The target is a SnoaL-like domain-containing protein from Actinomycetes: MTATENAPAYLNIDRENHPAVLAGRRSRDAVEVRDKQAWLDNFSATGSVEDPVGPSMFDEEGRGHRGAEGLSAFWDKAIAPTEKIDFQFEKEIICGNEVAYIGKIVTHIAGHISEAEGVFTYRADADGKMEALRAYWEVEATIASTRKA

The starting design is a 68-residue minibinder: LSAGQLREKRRREKALRQRIFNLFAQYFNAFVAWAALGGKSEALKRLFESITRQFDETMDALEAVRAE

Folding the sequences together gives this model.
Amino acid sequence: MTATENAPAYLNIDRENHPAVLAGRRSRDAVEVRDKQAWLDNFSATGSVEDPVGPSMFDEEGRGHRGAEGLSAFWDKAIAPTEKIDFQFEKEIICGNEVAYIGKIVTHIAGHISEAEGVFTYRADADGKMEALRAYWEVEATIASTRKA
Amino acid sequence: LSAGQLREKRRREKALRQRIFNLFAQYFNAFVAWAALGGKSEALKRLFESITRQFDETMDALEAVRAE
Repeated sequence: MTATENAPAYLNIDRENHPAVLAGRRSRDAVEVRDKQAWLDNFSATGSVEDPVGPSMFDEEGRGHRGAEGLSAFWDKAIAPTEKIDFQFEKEIICGNEVAYIGKIVTHIAGHISEAEGVFTYRADADGKMEALRAYWEVEATIASTRKA
Repeated sequence: LSAGQLREKRRREKALRQRIFNLFAQYFNAFVAWAALGGKSEALKRLFESITRQFDETMDALEAVRAE
């Protein structure tokens, strides 16, 4: 069965060891324990974050936060002010060197809870570092979800 | 509720949601500025605390409107 011996890379995906799955897990773990340096170290030298994608209070022009300085600024603005961030992903979809999660991010901030429901993607580079973190959620819907803790 | 009462409730909810958005934006900016000074600016600390208090009050008002 020569065809099965040479199966394309998109067949029989090793989900547990997929580079983007692992990069995403390291990113979320660093956020959950609030370790900024571990979070930054998980990115490639040219890595970027867009969370959410497009213009927002975290990214007025929607160009993304890139490189060590841009990533550090994103952490300081969007992550550091929070009390806790819980990731509740319900589905994992792997394509190429990327993974998409469907679910929500539950953020505790200023004694309140907001839920960003959407799609959360990670792209790994050839060394398994985070090359791009892109999150798709609507600011208006997230504000509307906000409740006191 | 009457159709007129529902329109007014929705108008008030929209205004309160806009205020919550503005308070979120101010909160993130104030925190960054306060932390950048090592948590030592009393003026920024008071601003941060005022924004937090306004957030609590606005969320209380929104919950009350939602419950009508």

The site on the target includes the loop residues M57 and F58, a stretch from D76 to P81, a strand and loop region from I109 to S114, and a helix and tail running from V139 to K148. The binder's first helix lies across much of this surface, while its second meets the target's H112 and the segment from A144 to K148. All structures and binding outcomes here are computed, and none comes from an experiment.

Each swap is made in the working design, meaning the best binder so far, which at first is the starting design.

Binder N29, in the first helix, forms a hydrogen bond with target K77. What does N29->Q do?

Predicted binding stays about the same, and the swap is not kept. The longer amide has no lasting contact with the target, which suggests that the hydrogen bond contributes little.

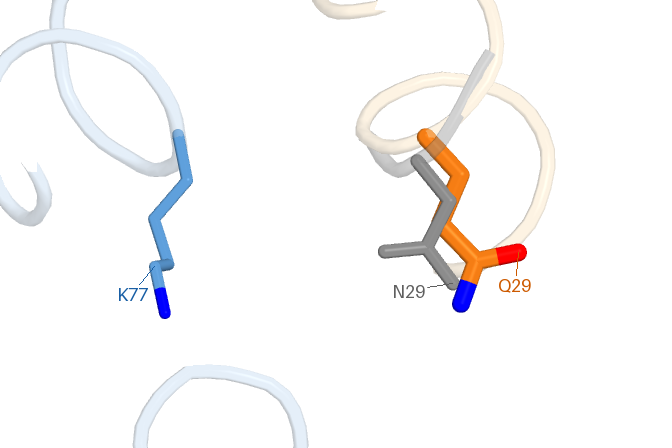
N29->Q beside target K77, with the old side chain in gray, the new one in orange and the target in blue. In every panel, a dashed line is a polar contact in that particular model; a bond that most other predictions lack is treated as absent in the text.

Near the end of the second helix, binder R66 donates a hydrogen bond to the backbone of target A144. How does R66->G fare?

The swap is computed to be neutral, so R66 stays. Glycine has no side chain to reach the target, and this bond too appears dispensable.

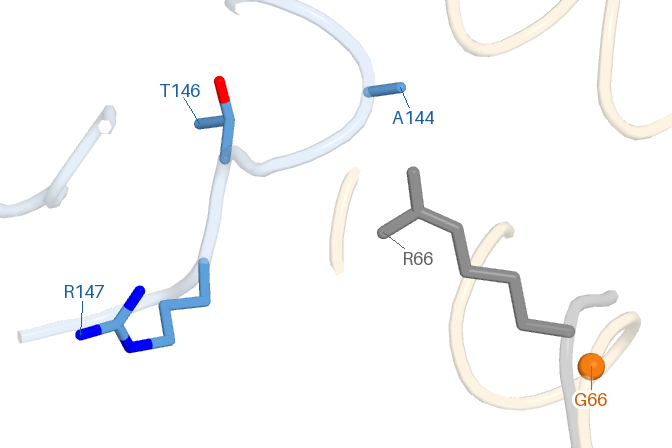
R66->G with target A144, T146 and R147.

Binder D60, also in the second helix, makes a salt bridge with target K148. What follows from D60->Q?

The design is predicted to bind about as well, and D60 is retained. Glutamine finds no steady partner, but binder D56 now pairs with target K148, perhaps making up for the lost bridge.

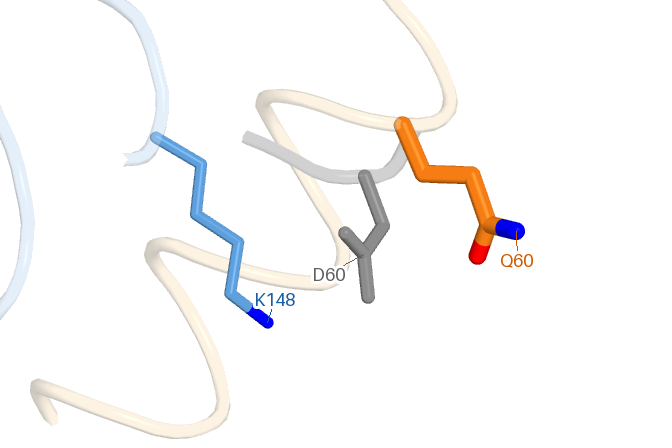
D60->Q beside target K148.

In the first helix, binder V32 rests against target K77. What is the effect of V32->L?

This design is predicted to bind worse and is set aside. It cannot be placed reliably on the target, so there are no new contacts to explain the result. The longer leucine may fit poorly in the space beside target K77.

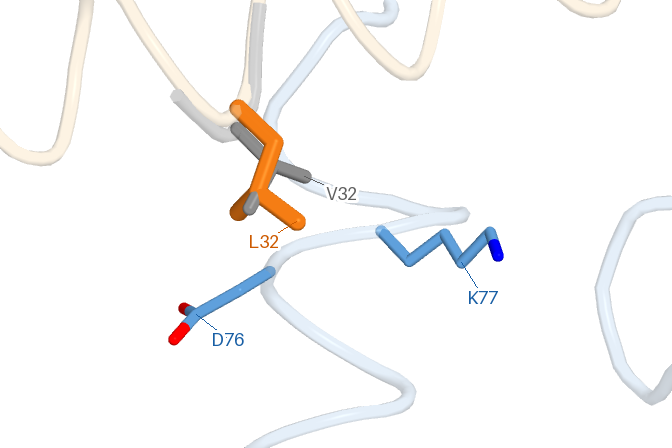
V32->L with target D76 and K77.

The ring of binder F31, one position earlier, lies against target A80 and P81. How does F31->V compare?

The swap is computed to be unfavorable, and F31 stays. No dependable binding arrangement emerges, plausibly because valine is too short to cover this nonpolar patch.

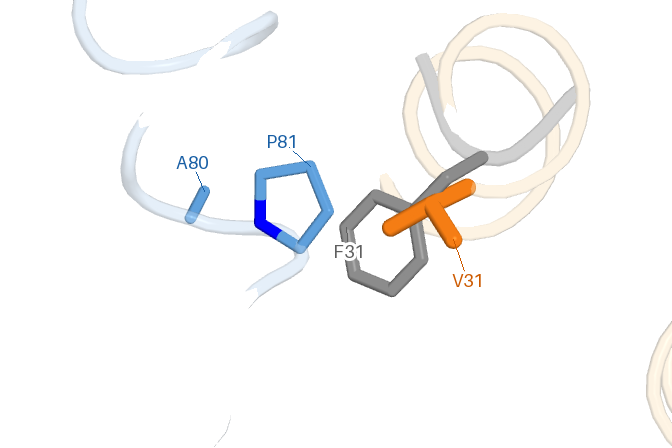
F31->V with target A80 and P81.

Binder I20, in the first helix, touches target I143, while binder F31 covers target A80 and P81. What happens when I20->L and F31->I are made together?

The pair is predicted to bind worse, and neither swap is kept. The design's position on the target is uncertain. Losing the ring would fit the valine result, but the altered branching at position 20 could also be responsible.

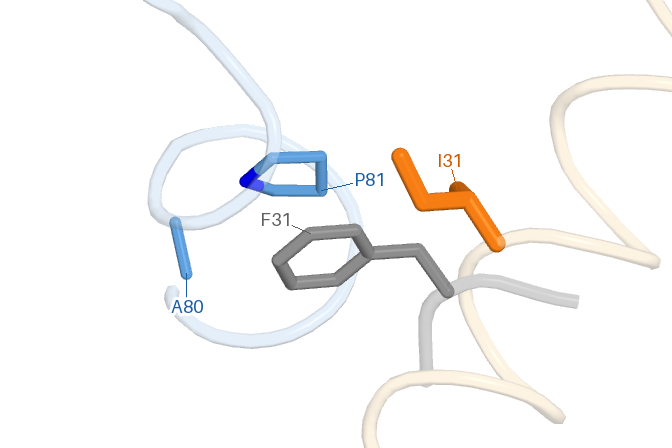
F31->I with target A80 and P81.

What about F31->M alone, which replaces the ring on target A80 and P81 with a long, flexible side chain?

Methionine is also computed to be unfavorable and is dropped, again without a trustworthy model of the complex. Since it offers both length and hydrophobicity, the patch probably prefers the broad, rigid face of phenylalanine.

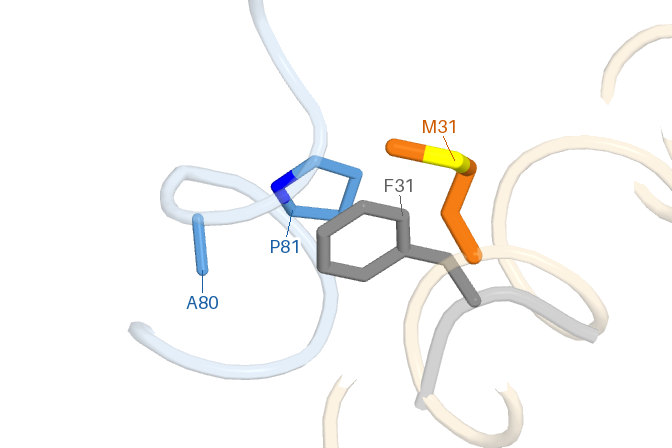
F31->M with target A80 and P81.

In the second helix, binder F55 and M59 both lean on target H112 and T146. What comes of F55->N with M59->E?

The design is predicted to bind far worse and is discarded. It has no reliable placement on the target. An amide and an acid are costly to strip of water, so they likely disrupt a nonpolar contact surface, though the effects of the two swaps cannot be separated.

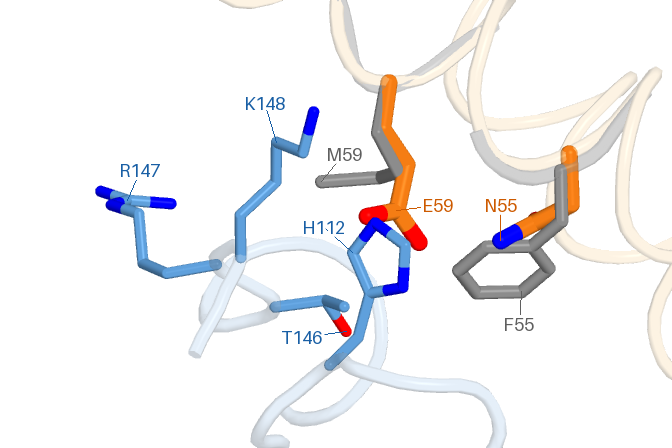
F55->N and M59->E, laid onto the working design's pose, with target H112, T146, R147 and K148.

Binder R17, in the first helix, sits against target A144. How does R17->I change things?

This design is predicted to bind far better and becomes the working design. I17 keeps the contact with target A144 and adds target I143. A compact hydrophobic side chain probably suits these nonpolar helix residues better than a flexible, charged arginine.

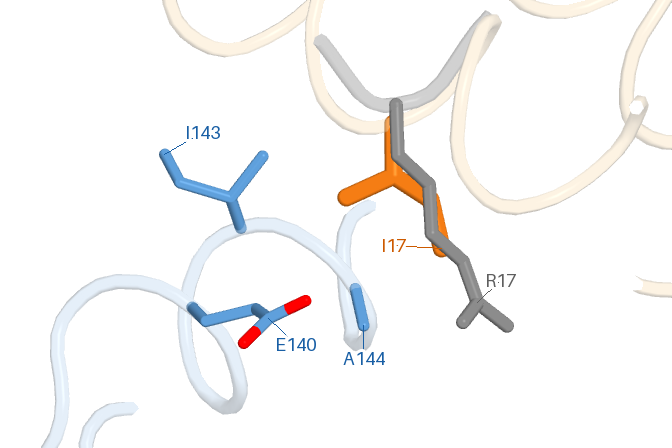
R17->I with target E140, I143 and A144.

Binder F28, in the first helix, contacts target M57, F58, K77, P81 and I109, and binder M59 now meets target H112, T146 and R147. What do F28->I and M59->V do together?

The combination is computed to be favorable, and both swaps join I17 in the working design. I28 touches target F58 and K77, and V59 touches target H112 and R147. Elsewhere, binder F55 gains target T146, and binder D56 settles against target H112 and forms a salt bridge with target K148. Binder Y27 loses a contact with target P81, and binder N29 loses its bond to target K77. The smaller side chains may let the helices seat differently, but neither swap can be credited alone.

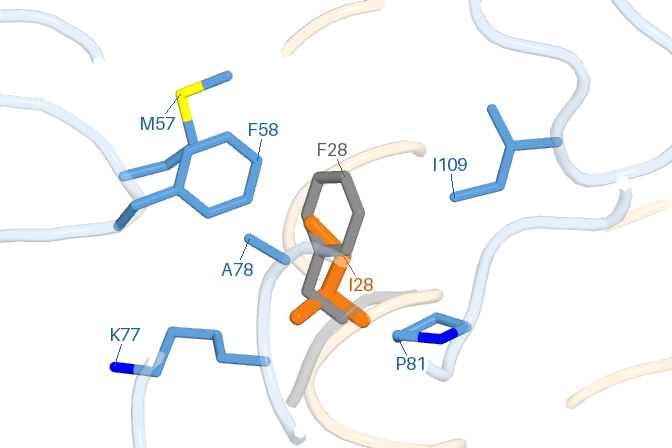
F28->I with target M57, F58, K77, A78, P81 and I109.

Binder F55 lies against target H112 and T146. What is the result of F55->L?

With leucine the design is predicted to bind better, and the swap is carried forward. L55 touches only target H112. Binder D56 exchanges its salt bridge with target K148 for simple packing and no longer presses against target H112. These contacts do not explain the gain, although a smaller nonpolar side chain may fit more easily.

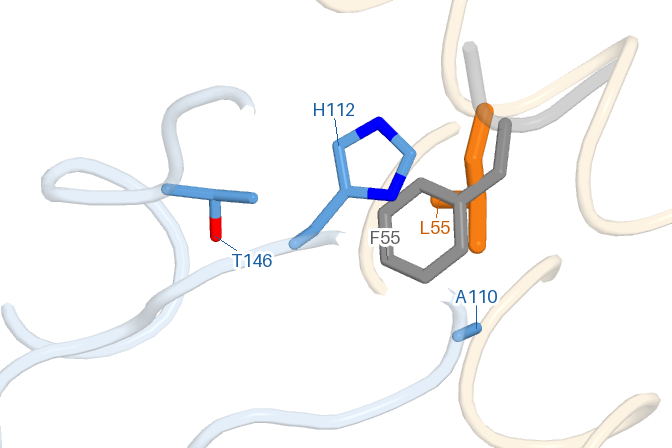
F55->L with target A110, H112 and T146.

In the second helix, binder E42 has no steady target partner, while binder D56 hydrogen-bonds to target H112 and rests on target K148. How do E42->K and D56->N fare?

Predicted binding is essentially unchanged, and the working design stands. K42 does not engage the target, and N56 makes the same contacts as the aspartate.

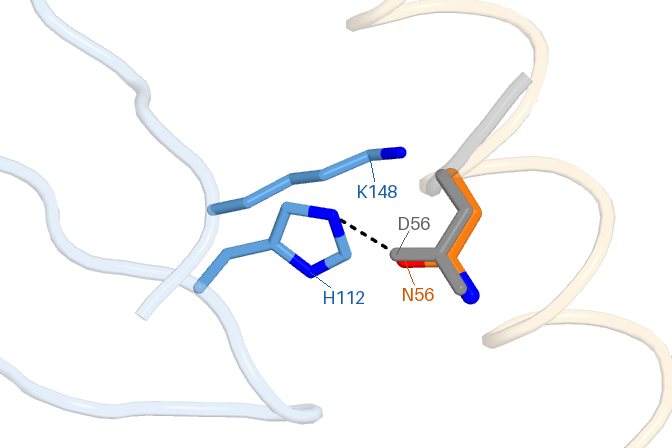
D56->N with target H112 and K148.

Does D56->N on its own, at that same contact with target H112 and K148, make a difference?

It is computed to be neutral and is not adopted. Asparagine preserves both the hydrogen bond and the packing, so the negative charge seems unnecessary here.

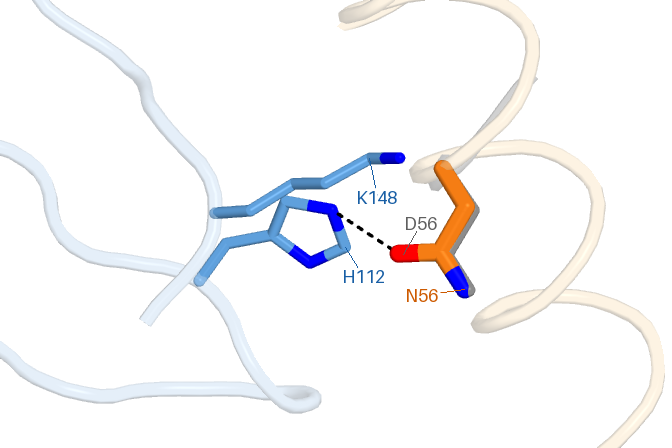
The single swap D56->N beside target H112 and K148.

Binder K14, in the first helix, forms a salt bridge with target E140. What does K14->A do?

The design is predicted to bind much as before, and K14 remains. The bridge disappears, as does the contact between binder V59 and target H112. A charge pair at the edge of an interface may be worth little because water competes for both partners.

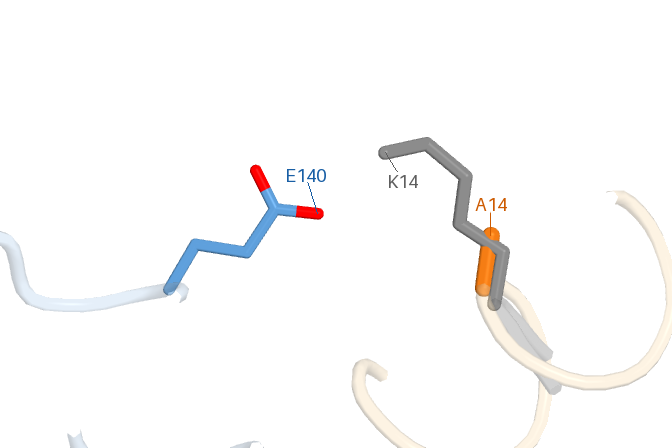
K14->A beside target E140.

Binder L55 touches target H112, and binder D60 pairs with target K148. What follows from L55->Y with D60->S?

Together they are computed to be unfavorable, and neither is kept. Y55 reaches target A110, H112 and T146, and S60 hydrogen-bonds to target K148. The first helix also changes partners: binder F24 gains target M57 and F58 but loses target T146, binder I28 gains target P81, and binder I17 loses target I143. Binder D56 also leaves target K148. The bulky tyrosine may push the binder out of its preferred seat, in keeping with leucine's advantage over phenylalanine, but the serine could contribute as well.

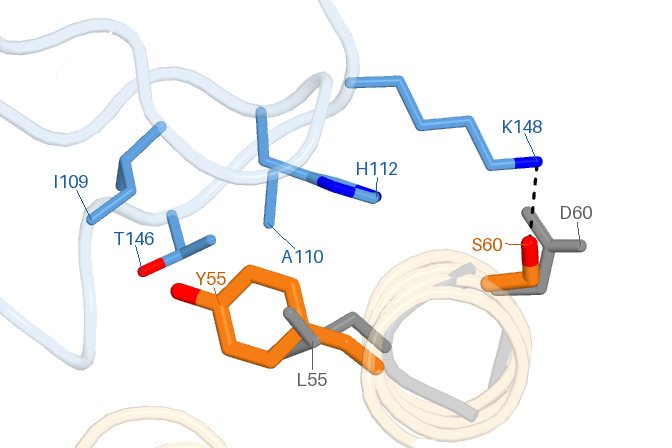
L55->Y and D60->S with target I109, A110, H112, T146 and K148.

Binder R19, in the first helix, makes no lasting contact with the target. How does R19->K compare?

The prediction hardly moves, so R19 stays. Lysine keeps the charge and likewise has no target partner, which presumably leaves the interface undisturbed.

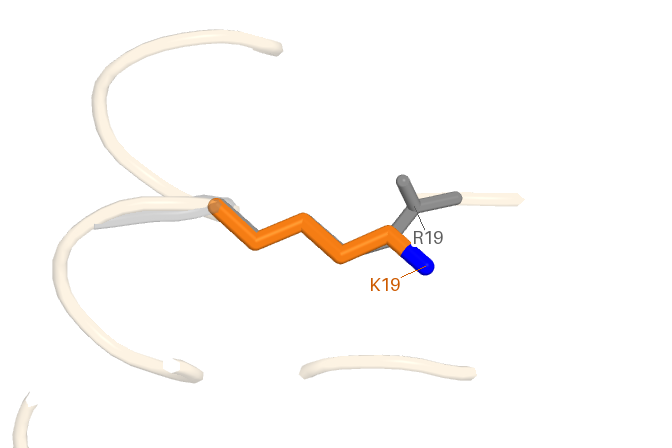
R19->K, with no target residue near enough to be drawn.

Binder N29 now only grazes target K77, and binder E42 has no regular target contact. What happens with N29->D and E42->K?

This design is predicted to bind about equally well and is not taken forward. Neither new residue holds on to the target. Placing an acid near target K77 is evidently not enough to produce a salt bridge in the model.

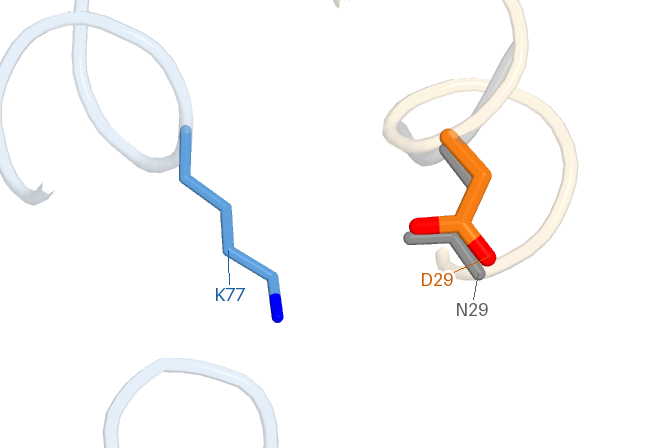
N29->D beside target K77.

Binder Y27, in the first helix, lies on target I109 and A110. What is the effect of Y27->F?

The swap is computed to make no real difference, and Y27 is retained. Phenylalanine touches the same residues, suggesting that the ring supplies the contact and the hydroxyl adds little.

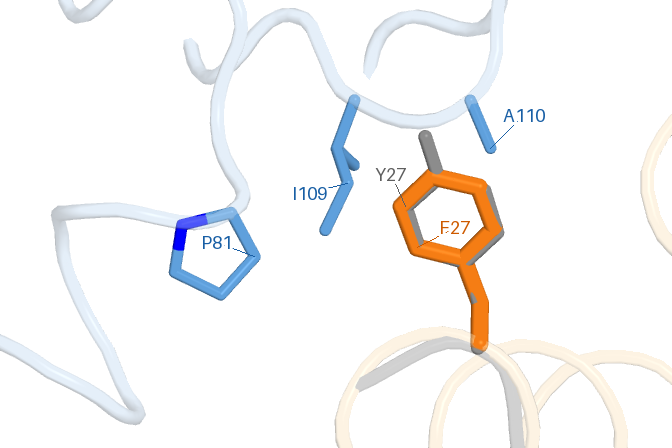
Y27->F with target P81, I109 and A110.

The best design of the series carries R17->I, F28->I, F55->L and M59->V, and is predicted to bind far better than the starting design, with a confidently modelled interface.

Its sequence is: LSAGQLREKRRREKALIQRIFNLFAQYINAFVAWAALGGKSEALKRLFESITRQLDETVDALEAVRAE

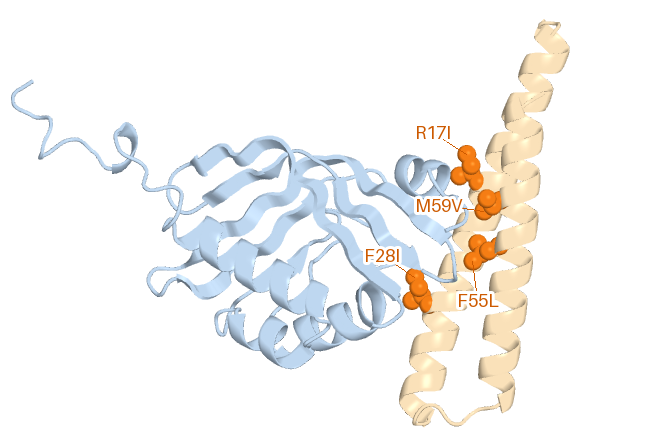
The whole final complex, with the target in pale blue, the binder in pale orange and the side chains that differ from the start as orange spheres.

For this target, the predictions favor a long hydrophobic face on the binder's first helix. Binder I17, I20, F21 and F24 gather around target I143 and extend to target M57, I109, V139, A144 and T146, with isoleucine in place of arginine at position 17 giving the clearest computed gain. Further along, either tyrosine or phenylalanine at binder position 27 covers target I109 and A110, binder I28 meets target K77, and binder F31 lies on target A80 and P81.

On the second helix, the predictions favor modest nonpolar side chains against target H112: leucine at binder position 55, and valine at 59 when paired with isoleucine at 28. Aspartate or asparagine at position 56 can supply a hydrogen bond to the same histidine. The polar contacts of binder K14, N29, D60 and R66 can each be given up with little predicted cost.

The predictions argue against replacing binder F31 with an aliphatic residue or enlarging binder V32 to leucine. They also disfavor making positions 55 and 59 polar together, and combining tyrosine at 55 with serine at 60. How well a side chain fits appears to matter more than how much of the target it touches.